# Minibinder mutations against a SpoOB-type sensor kinase domain

The target was the SpoOB-type alpha-helical domain of a sensor kinase from Alicyclobacillus.

Target sequence: MNELECLGALRAHRHEVMNALQVVKGYLQLKRVDQAERALDRLSDRLADFARLQGAVAPEEADILWCAITLGRVRIQRWTTGVCRTVAQVRAVCALLRAVESCAAAGGIDEVRVSAGAEGGDVWLRIAPVMGADDGPEGQRSRDWWHTVQQETARPGVRWEPAEGGARVVRVTG

Starting binder: MEEKKKKEEIWEKIVKFFNFQDIISQSKKSKKKGSDRAKAIEEFIEELEKEFEKELDEIVEILE

This is the structural model for those sequences.
Amino acid sequence: MNELECLGALRAHRHEVMNALQVVKGYLQLKRVDQAERALDRLSDRLADFARLQGAVAPEEADILWCAITLGRVRIQRWTTGVCRTVAQVRAVCALLRAVESCAAAGGIDEVRVSAGAEGGDVWLRIAPVMGADDGPEGQRSRDWWHTVQQETARPGVRWEPAEGGARVVRVTG
Amino acid sequence: MEEKKKKEEIWEKIVKFFNFQDIISQSKKSKKKGSDRAKAIEEFIEELEKEFEKELDEIVEILE
Repeated sequence: MNELECLGALRAHRHEVMNALQVVKGYLQLKRVDQAERALDRLSDRLADFARLQGAVAPEEADILWCAITLGRVRIQRWTTGVCRTVAQVRAVCALLRAVESCAAAGGIDEVRVSAGAEGGDVWLRIAPVMGADDGPEGQRSRDWWHTVQQETARPGVRWEPAEGGARVVRVTG
Repeated sequence: MEEKKKKEEIWEKIVKFFNFQDIISQSKKSKKKGSDRAKAIEEFIEELEKEFEKELDEIVEILE
């Protein structure tokens, strides 16, 4: 990302954090201490995710951090050291994460959990949406969402695989 | 050469900023009991606001 895009990402991140703190303050003013604590816990967990990500990425992967702080629904919860070996892989991962974020927003999914690692020179991402109660008989919304995600991320070198718990793994060959 | 030094300075500030966030997240909630919990939360978020804005402003200044 260029410097202007980095500045925009930082300002958006500041607004998100300050807004979350106002929610905590609001609950305190209403004497709802348990709700204030839960709201603060959610913010703290999000900040811990960013700190963990920063500790795991190499300087050459810095755009992963810049990308992550712009993601309101996608949460990178695990990043193994040395995931991306090339600038092209960093860019492809950022594009995937942004596409998943956009799909989550369009599909009304508030949180998508992501873990990342490397295997044999490929990058893998485990993508796990957090689905709420599903009134559809057999998880129709989940199946429709995955169909959209795979369409929006289709390109050479990107391959989706099933995984447990309603997650799927995407692999990026370099 | 000046571009490389600027990138290194920015990276050092990023590392510091996220280390600060980790420290905050580990001390996020009070282990206190009863009515002291609300006061501890209020004091924590006031400190968080102050220090978060300070650390973020330092990075913004480097980026221009």

All structures and mutation effects here were inferred from computational predictions, not measured.

## Glutamate in place of Lys29, isoleucine in place of Glu49

This variant was expected to be a weaker binder than the starting design, which remained the reference. On the binder's second helix, Ile49 touched target Met18 and Leu21 but could not keep glutamate's salt bridge to target Lys25. In the loop, Glu29 lost lysine's faint contact with target Glu37 and Asp41, perhaps through charge repulsion.

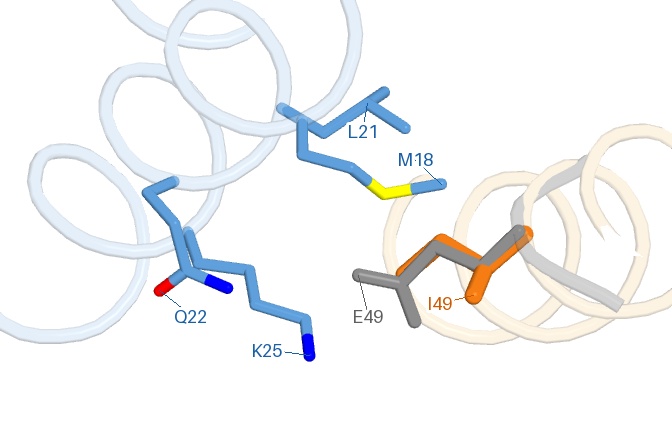
Isoleucine in place of Glu49 with target Met18, Leu21 and Lys25, the old side chain in gray, the new in orange and the target in blue. In every panel, a dashed line is a polar contact in that particular model; some don't hold up in repeat predictions, and the text doesn't count them.

## Arginine in place of Lys29, threonine in place of Ile41, phenylalanine in place of Leu48

These mutations were predicted to be beneficial, and the variant became the reference. Leu48 had reached only target Leu21, while the larger ring also met Val17 and Leu47, plausibly filling that hydrophobic patch better. Thr41 kept target Leu28 but lost Glu37, and Arg29 stayed marginal.

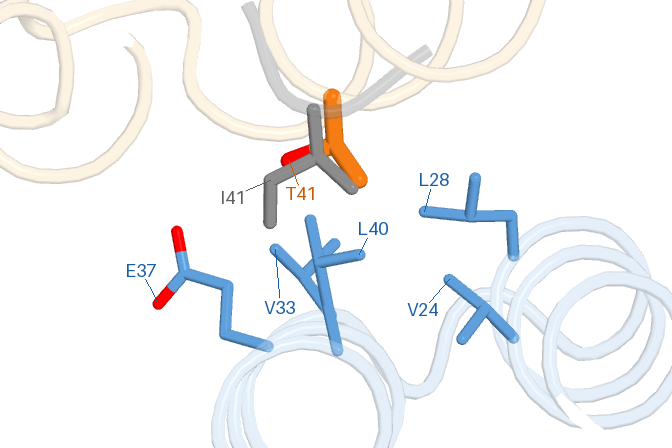
Threonine in place of Ile41, with target Leu28, Val33 and Glu37.

## Leucine in place of Glu42, tyrosine in place of Leu56, serine in place of Glu64

A stronger binder was expected, so all three were carried forward. Leu42 settled against target Lys25 and Leu28, where glutamate had only grazed Leu28. Tyr56 added target Arg11 to its contacts with Leu10 and Arg14, and aromatic rings pair well with arginine. These gains may have outweighed the salt bridge to target Arg11 that Ser64 gave up at the binder's tip.

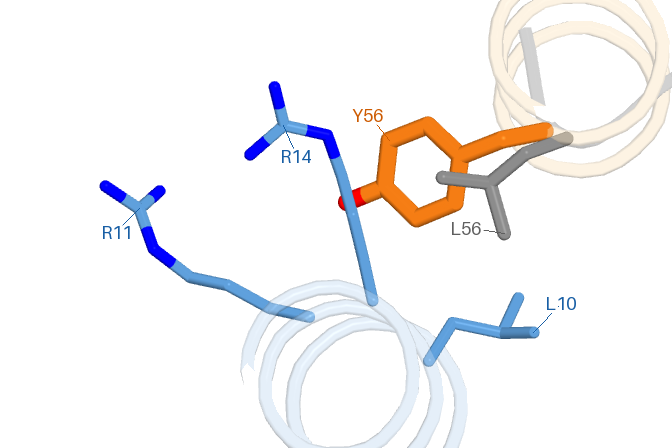
Tyrosine in place of Leu56, with target Leu10, Arg11 and Arg14.

## Glutamate in place of Phe18, arginine in place of Asp22, phenylalanine in place of Leu63

The prediction was strongly deleterious, and the binder shifted position. Phe18, on the first helix, had nestled among target Phe50, Gln54, Leu65 and Ile69. Glutamate, poorly suited to that largely nonpolar site, held none of them. Arg22 lost target Ala51, and Phe63's broader contacts around target Leu7 did not compensate.

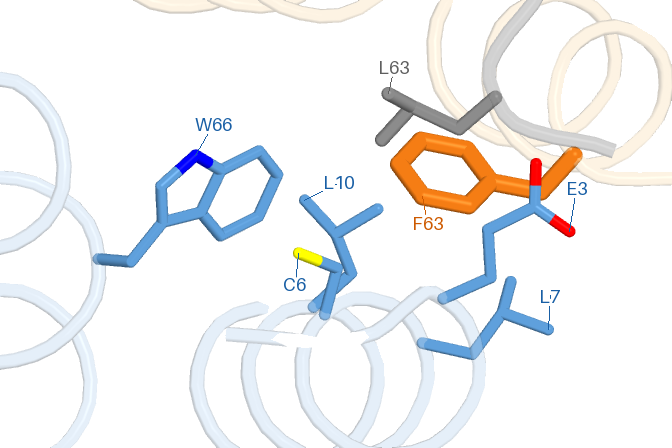
Phenylalanine in place of Leu63, with target Cys6, Leu7, Leu10 and Trp66.

## Phenylalanine in place of Ile14, glutamine in place of Glu49, histidine in place of Leu63

This variant was expected to bind far more weakly. Phe14 spread from target Trp66 to Leu10, Leu65 and Ile69, but nearby binder Trp11 lost target Ala58 and Pro59, suggesting crowding. Gln49 reduced the salt bridge with target Lys25 to a hydrogen bond. His63 hydrogen-bonded to target Glu3 but left Trp66.

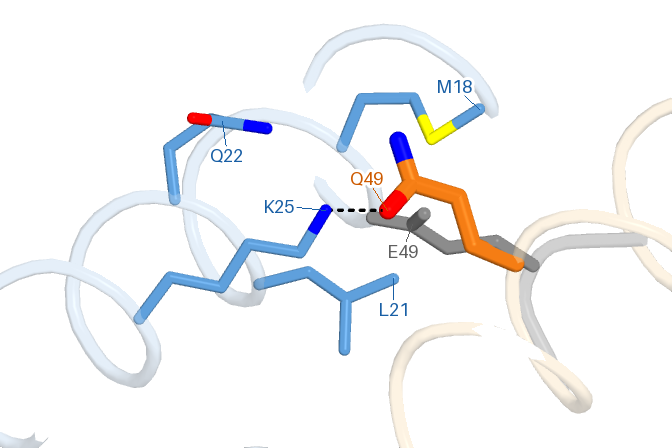
Glutamine in place of Glu49, with target Met18, Leu21 and Lys25.

## Aspartate in place of Glu46, arginine in place of Glu53

The pair was predicted to be neutral and was not kept. Arg53 still touched target Met18 but lost the salt bridge to Arg14. Asp46 formed one with target Lys25, where glutamate had made no lasting contact, so the two effects may have cancelled.

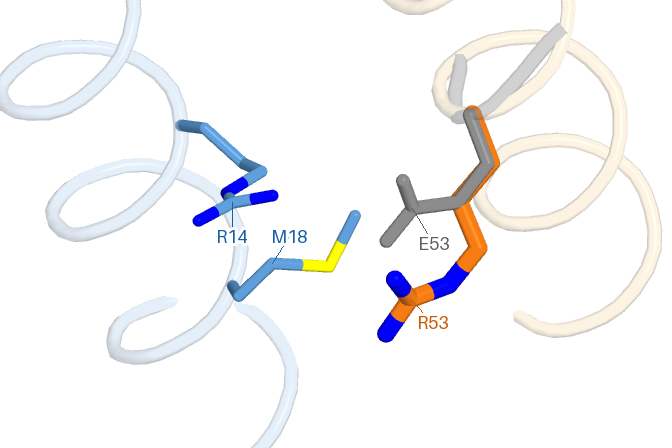
Arginine in place of Glu53, with target Arg14 and Met18.

## Leucine in place of Lys28, valine in place of Ile45, arginine in place of Glu49

Together these were predicted to be deleterious. Leu28 dropped the binder loop's salt bridge to target Asp45, and Arg49 dropped the one to target Lys25. The smaller Val45 retained target Leu21, Val24 and Lys25. No one change could be singled out as the cause.

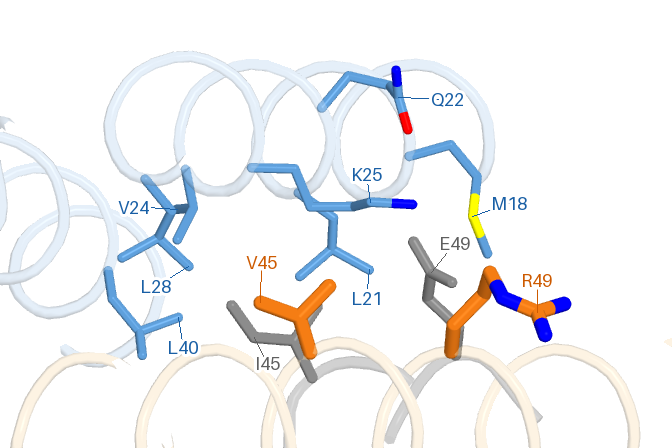
Valine in place of Ile45 and arginine in place of Glu49, with target Leu21, Val24 and Lys25.

## Arginine in place of Leu42, proline in place of Glu49, arginine in place of Glu53

A much weaker binder was expected. The binding pose moved, and all three positions lost their hold on the target, including Met18, Leu21 and Leu28 and the salt bridges to Arg14 and Lys25. Proline lacks the backbone NH a helix needs, so it may have distorted the binder's second helix.

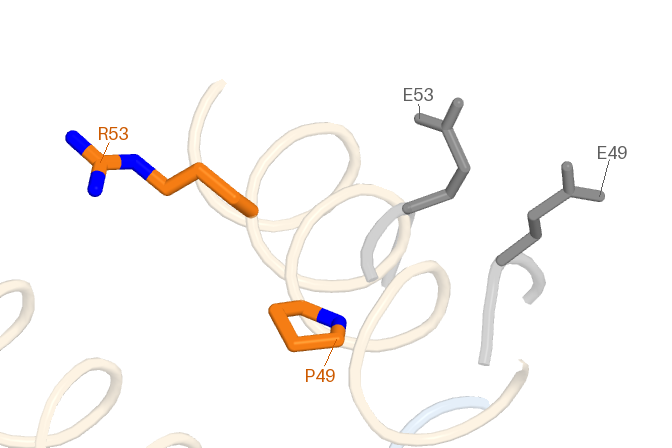
Proline in place of Glu49 and arginine in place of Glu53, with the old binder overlaid on the new pose and no target residue close enough to draw.

## Leucine in place of Phe17, tyrosine in place of Arg37, arginine in place of Glu49

The predicted effect was deleterious. Tyr37 lay against target Leu28 and Val33 but gave up arginine's salt bridges to the acidic Asp34 and Glu37. Leu17 only brushed target Leu10 and His13, which phenylalanine had covered, and Arg49 kept just target Met18.

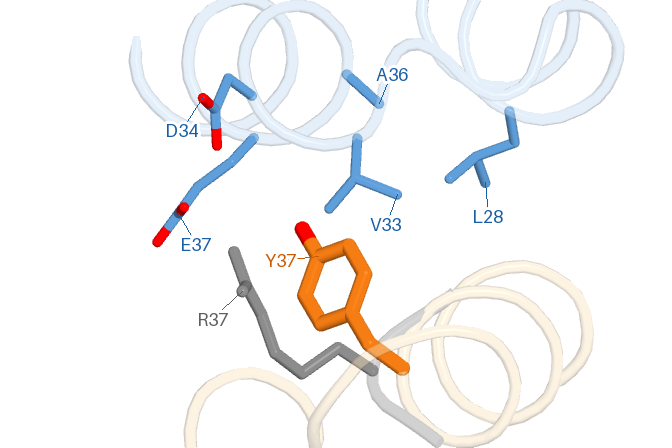
Tyrosine in place of Arg37, with target Leu28, Val33, Asp34 and Glu37.

## Leucine in place of Ile14, tyrosine in place of Glu53, aspartate in place of Tyr56

This combination was predicted to be highly deleterious, with the binder repositioned. Asp56 made polar bonds to target Arg11 and His15 but surrendered the ring's packing against Leu10 and Arg14, probably a poor trade. Tyr53 lost target Arg14 and Met18. Leu14 added target Leu7 and Leu10, while binder Trp11 slid off target Ala58, Pro59 and Ala62.

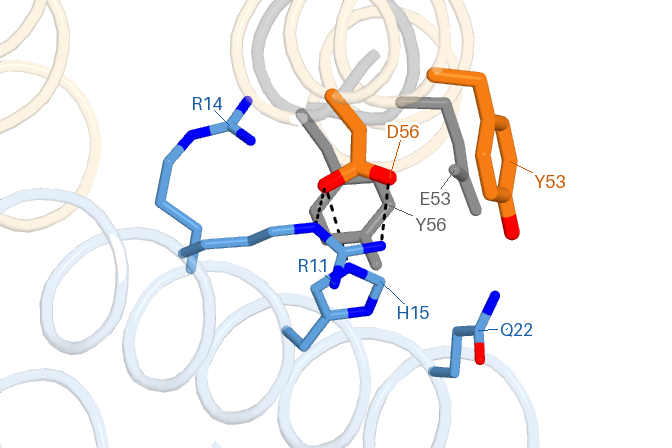
Aspartate in place of Tyr56 and tyrosine in place of Glu53, with target Arg11, Arg14, His15 and Gln22 and the old binder overlaid on the new pose.

## Threonine in place of Val15, glutamine in place of Ser25, arginine in place of Glu49

Little change in binding was expected, and the reference stood. Thr15 added a hydrogen bond to its contact with target Gln54, while Gln25 touched target Ser44 without the former backbone hydrogen bond. Arg49 kept target Met18 and Leu21 but not Lys25, so that salt bridge seemed dispensable, at least alongside these mutations.

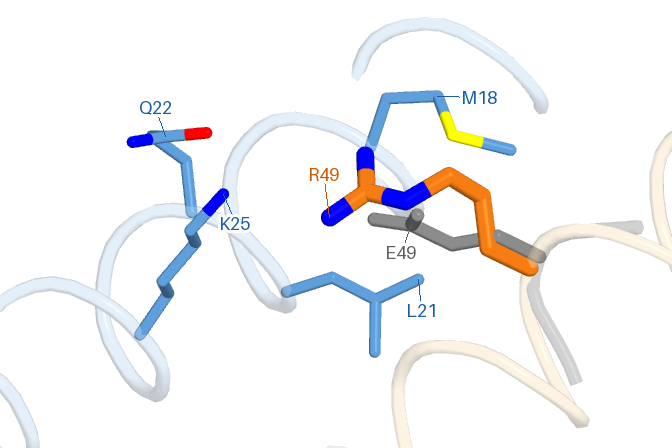
Arginine in place of Glu49, with target Met18, Leu21 and Lys25.

## Arginine in place of Lys28, methionine in place of Arg29

These loop mutations were predicted to be neutral and were left behind. Arg28 did not keep lysine's salt bridge to target Asp45, and position 29 had no stable contact before or after. That exposed bridge probably contributed little.

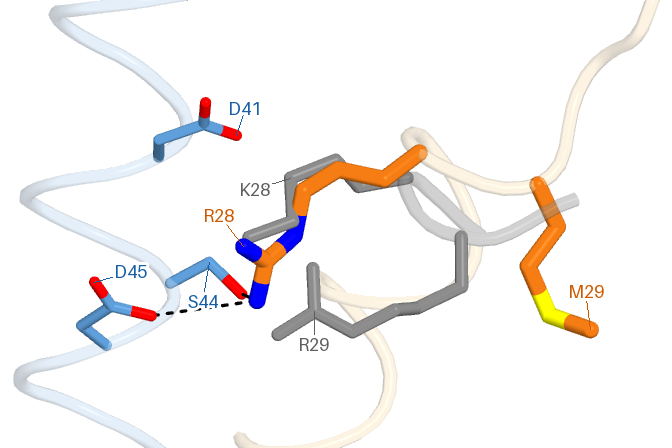
Arginine in place of Lys28 and methionine in place of Arg29, with target Asp41, Ser44 and Asp45.

## Asparagine in place of Phe18, isoleucine in place of Glu53

The variant was expected to be a far weaker binder, and its pose shifted. Small, polar Asn18 abandoned the site around target Phe50 and Leu65, only grazing Ala51. Ile53 kept target Met18 without the Arg14 salt bridge. Since that bridge had been lost in a neutral variant, the missing ring was the likelier cause.

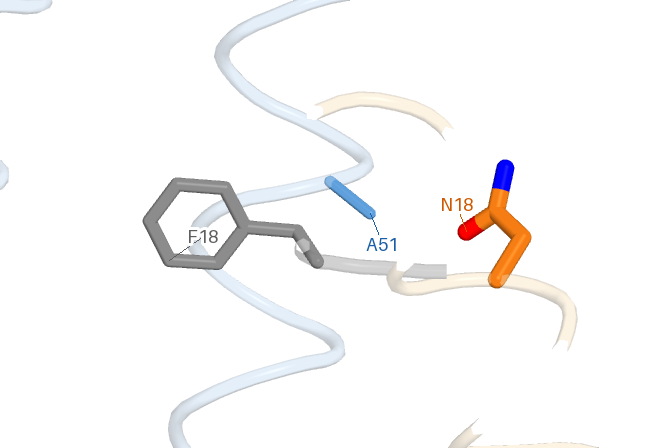
Asparagine in place of Phe18, with target Ala51 and the old binder overlaid on the new pose.

## Histidine in place of Phe17, tryptophan in place of Leu63

A large deleterious effect was predicted. The more polar His17 lost target Leu10 and His13. Trp63 reached target Glu3 and Cys6 but left Trp66, and binder Val60 lost target Leu7, hinting that this end of the helix accommodated a bulky ring poorly.

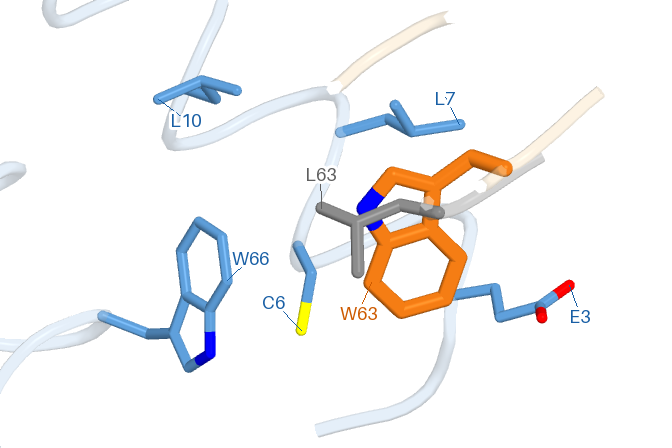
Tryptophan in place of Leu63, with target Glu3, Cys6, Leu7 and Trp66.

## Leucine in place of Phe20, leucine in place of Phe44

This variant was expected to be a stronger binder and became the reference. Neither position held the target before or after, so direct contacts did not explain it. The binder's two helices may have settled differently: its Gln21 left target His13 and gained Ala48 and Ala51, and its Gln26 hydrogen-bonded to target Asp41.

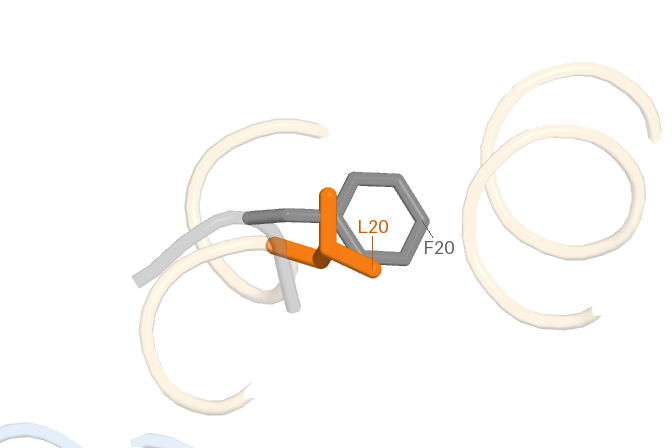
Leucine in place of Phe20, with no target residue close enough to draw.

## Phenylalanine in place of Ile24, serine in place of Arg29, glutamate in place of Ile45

These were predicted to be severely deleterious. Glu45 brought a charge to a hydrophobic patch, keeping target Leu21 and gaining Met18 but losing Val24 and Leu40. Phe24 swapped target Leu40 and Ser44 for Leu21 and Leu47. Ser29 lost the Leu40 contact and Asp41 salt bridge that arginine made in the new reference. Uncovering target Leu40 may have been costly.

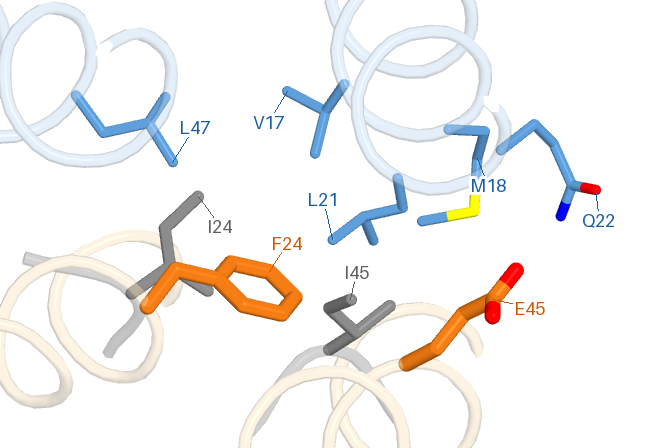
Glutamate in place of Ile45 and phenylalanine in place of Ile24, with target Met18, Leu21 and Leu47 and the old binder overlaid on the new pose.

## Arginine in place of Gln21, leucine in place of Lys28, leucine in place of Thr41

Weaker binding was expected. Arg21 kept target Leu47, Ala48 and Ala51, and Leu41 firmed up contact with target Leu28 and Glu37. Binder Leu28, where lysine had been free, moved against target Leu40 and Asp41. It may have displaced binder Gln26 and Arg29, which both lost their bonds to target Asp41.

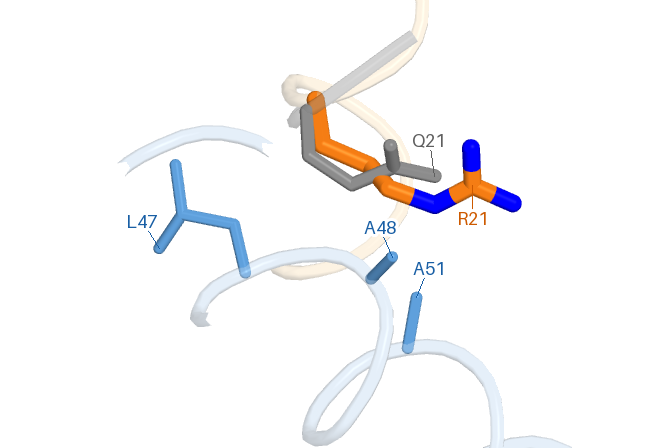
Arginine in place of Gln21, with target Leu47, Ala48 and Ala51.

## What the predictions favored

The best design carried Leu20, Arg29, Thr41, Leu42, Leu44, Phe48, Tyr56 and Ser64. It had a confidently modelled interface and was expected to be a much stronger binder than the start.

Final binder: MEEKKKKEEIWEKIVKFFNLQDIISQSKRSKKKGSDRAKATLELIEEFEKEFEKEYDEIVEILS

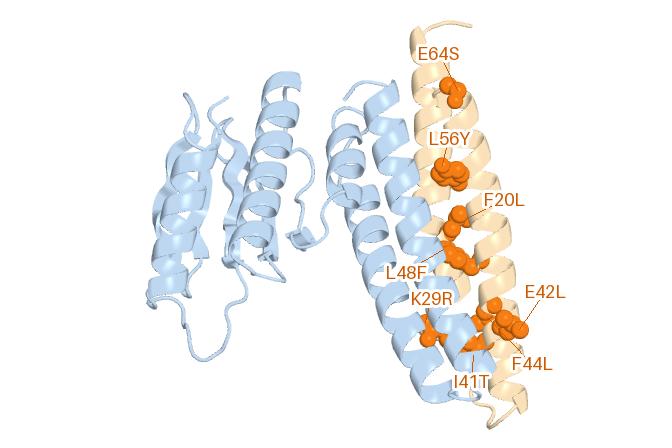
The final complex, with the target in pale blue, the binder in pale orange and side chains that differ from the start as orange spheres.

Mutations were always combined, so individual preferences remained inferences. On the binder's first helix, the predictions favored aromatics: Trp11 against target Pro59 and Leu65, Phe17 against target Leu10 and His13, and Phe18 beside target Phe50 and Ile69. On the second, they favored a nonpolar stripe of Leu42, Ile45, Phe48, Phe52 and Tyr56, following the target helix from Leu28 back to Leu10.

Around that core, binder Arg29 and Arg37 suited the target's acidic Asp41, Asp34 and Glu37, while the salt bridges of binder Glu49 and Glu53 looked more negotiable. The combinations to avoid included polar residues at binder positions 17 and 18, acids at 45 and 56, proline at 49, and rings replacing Ile14 or Leu63.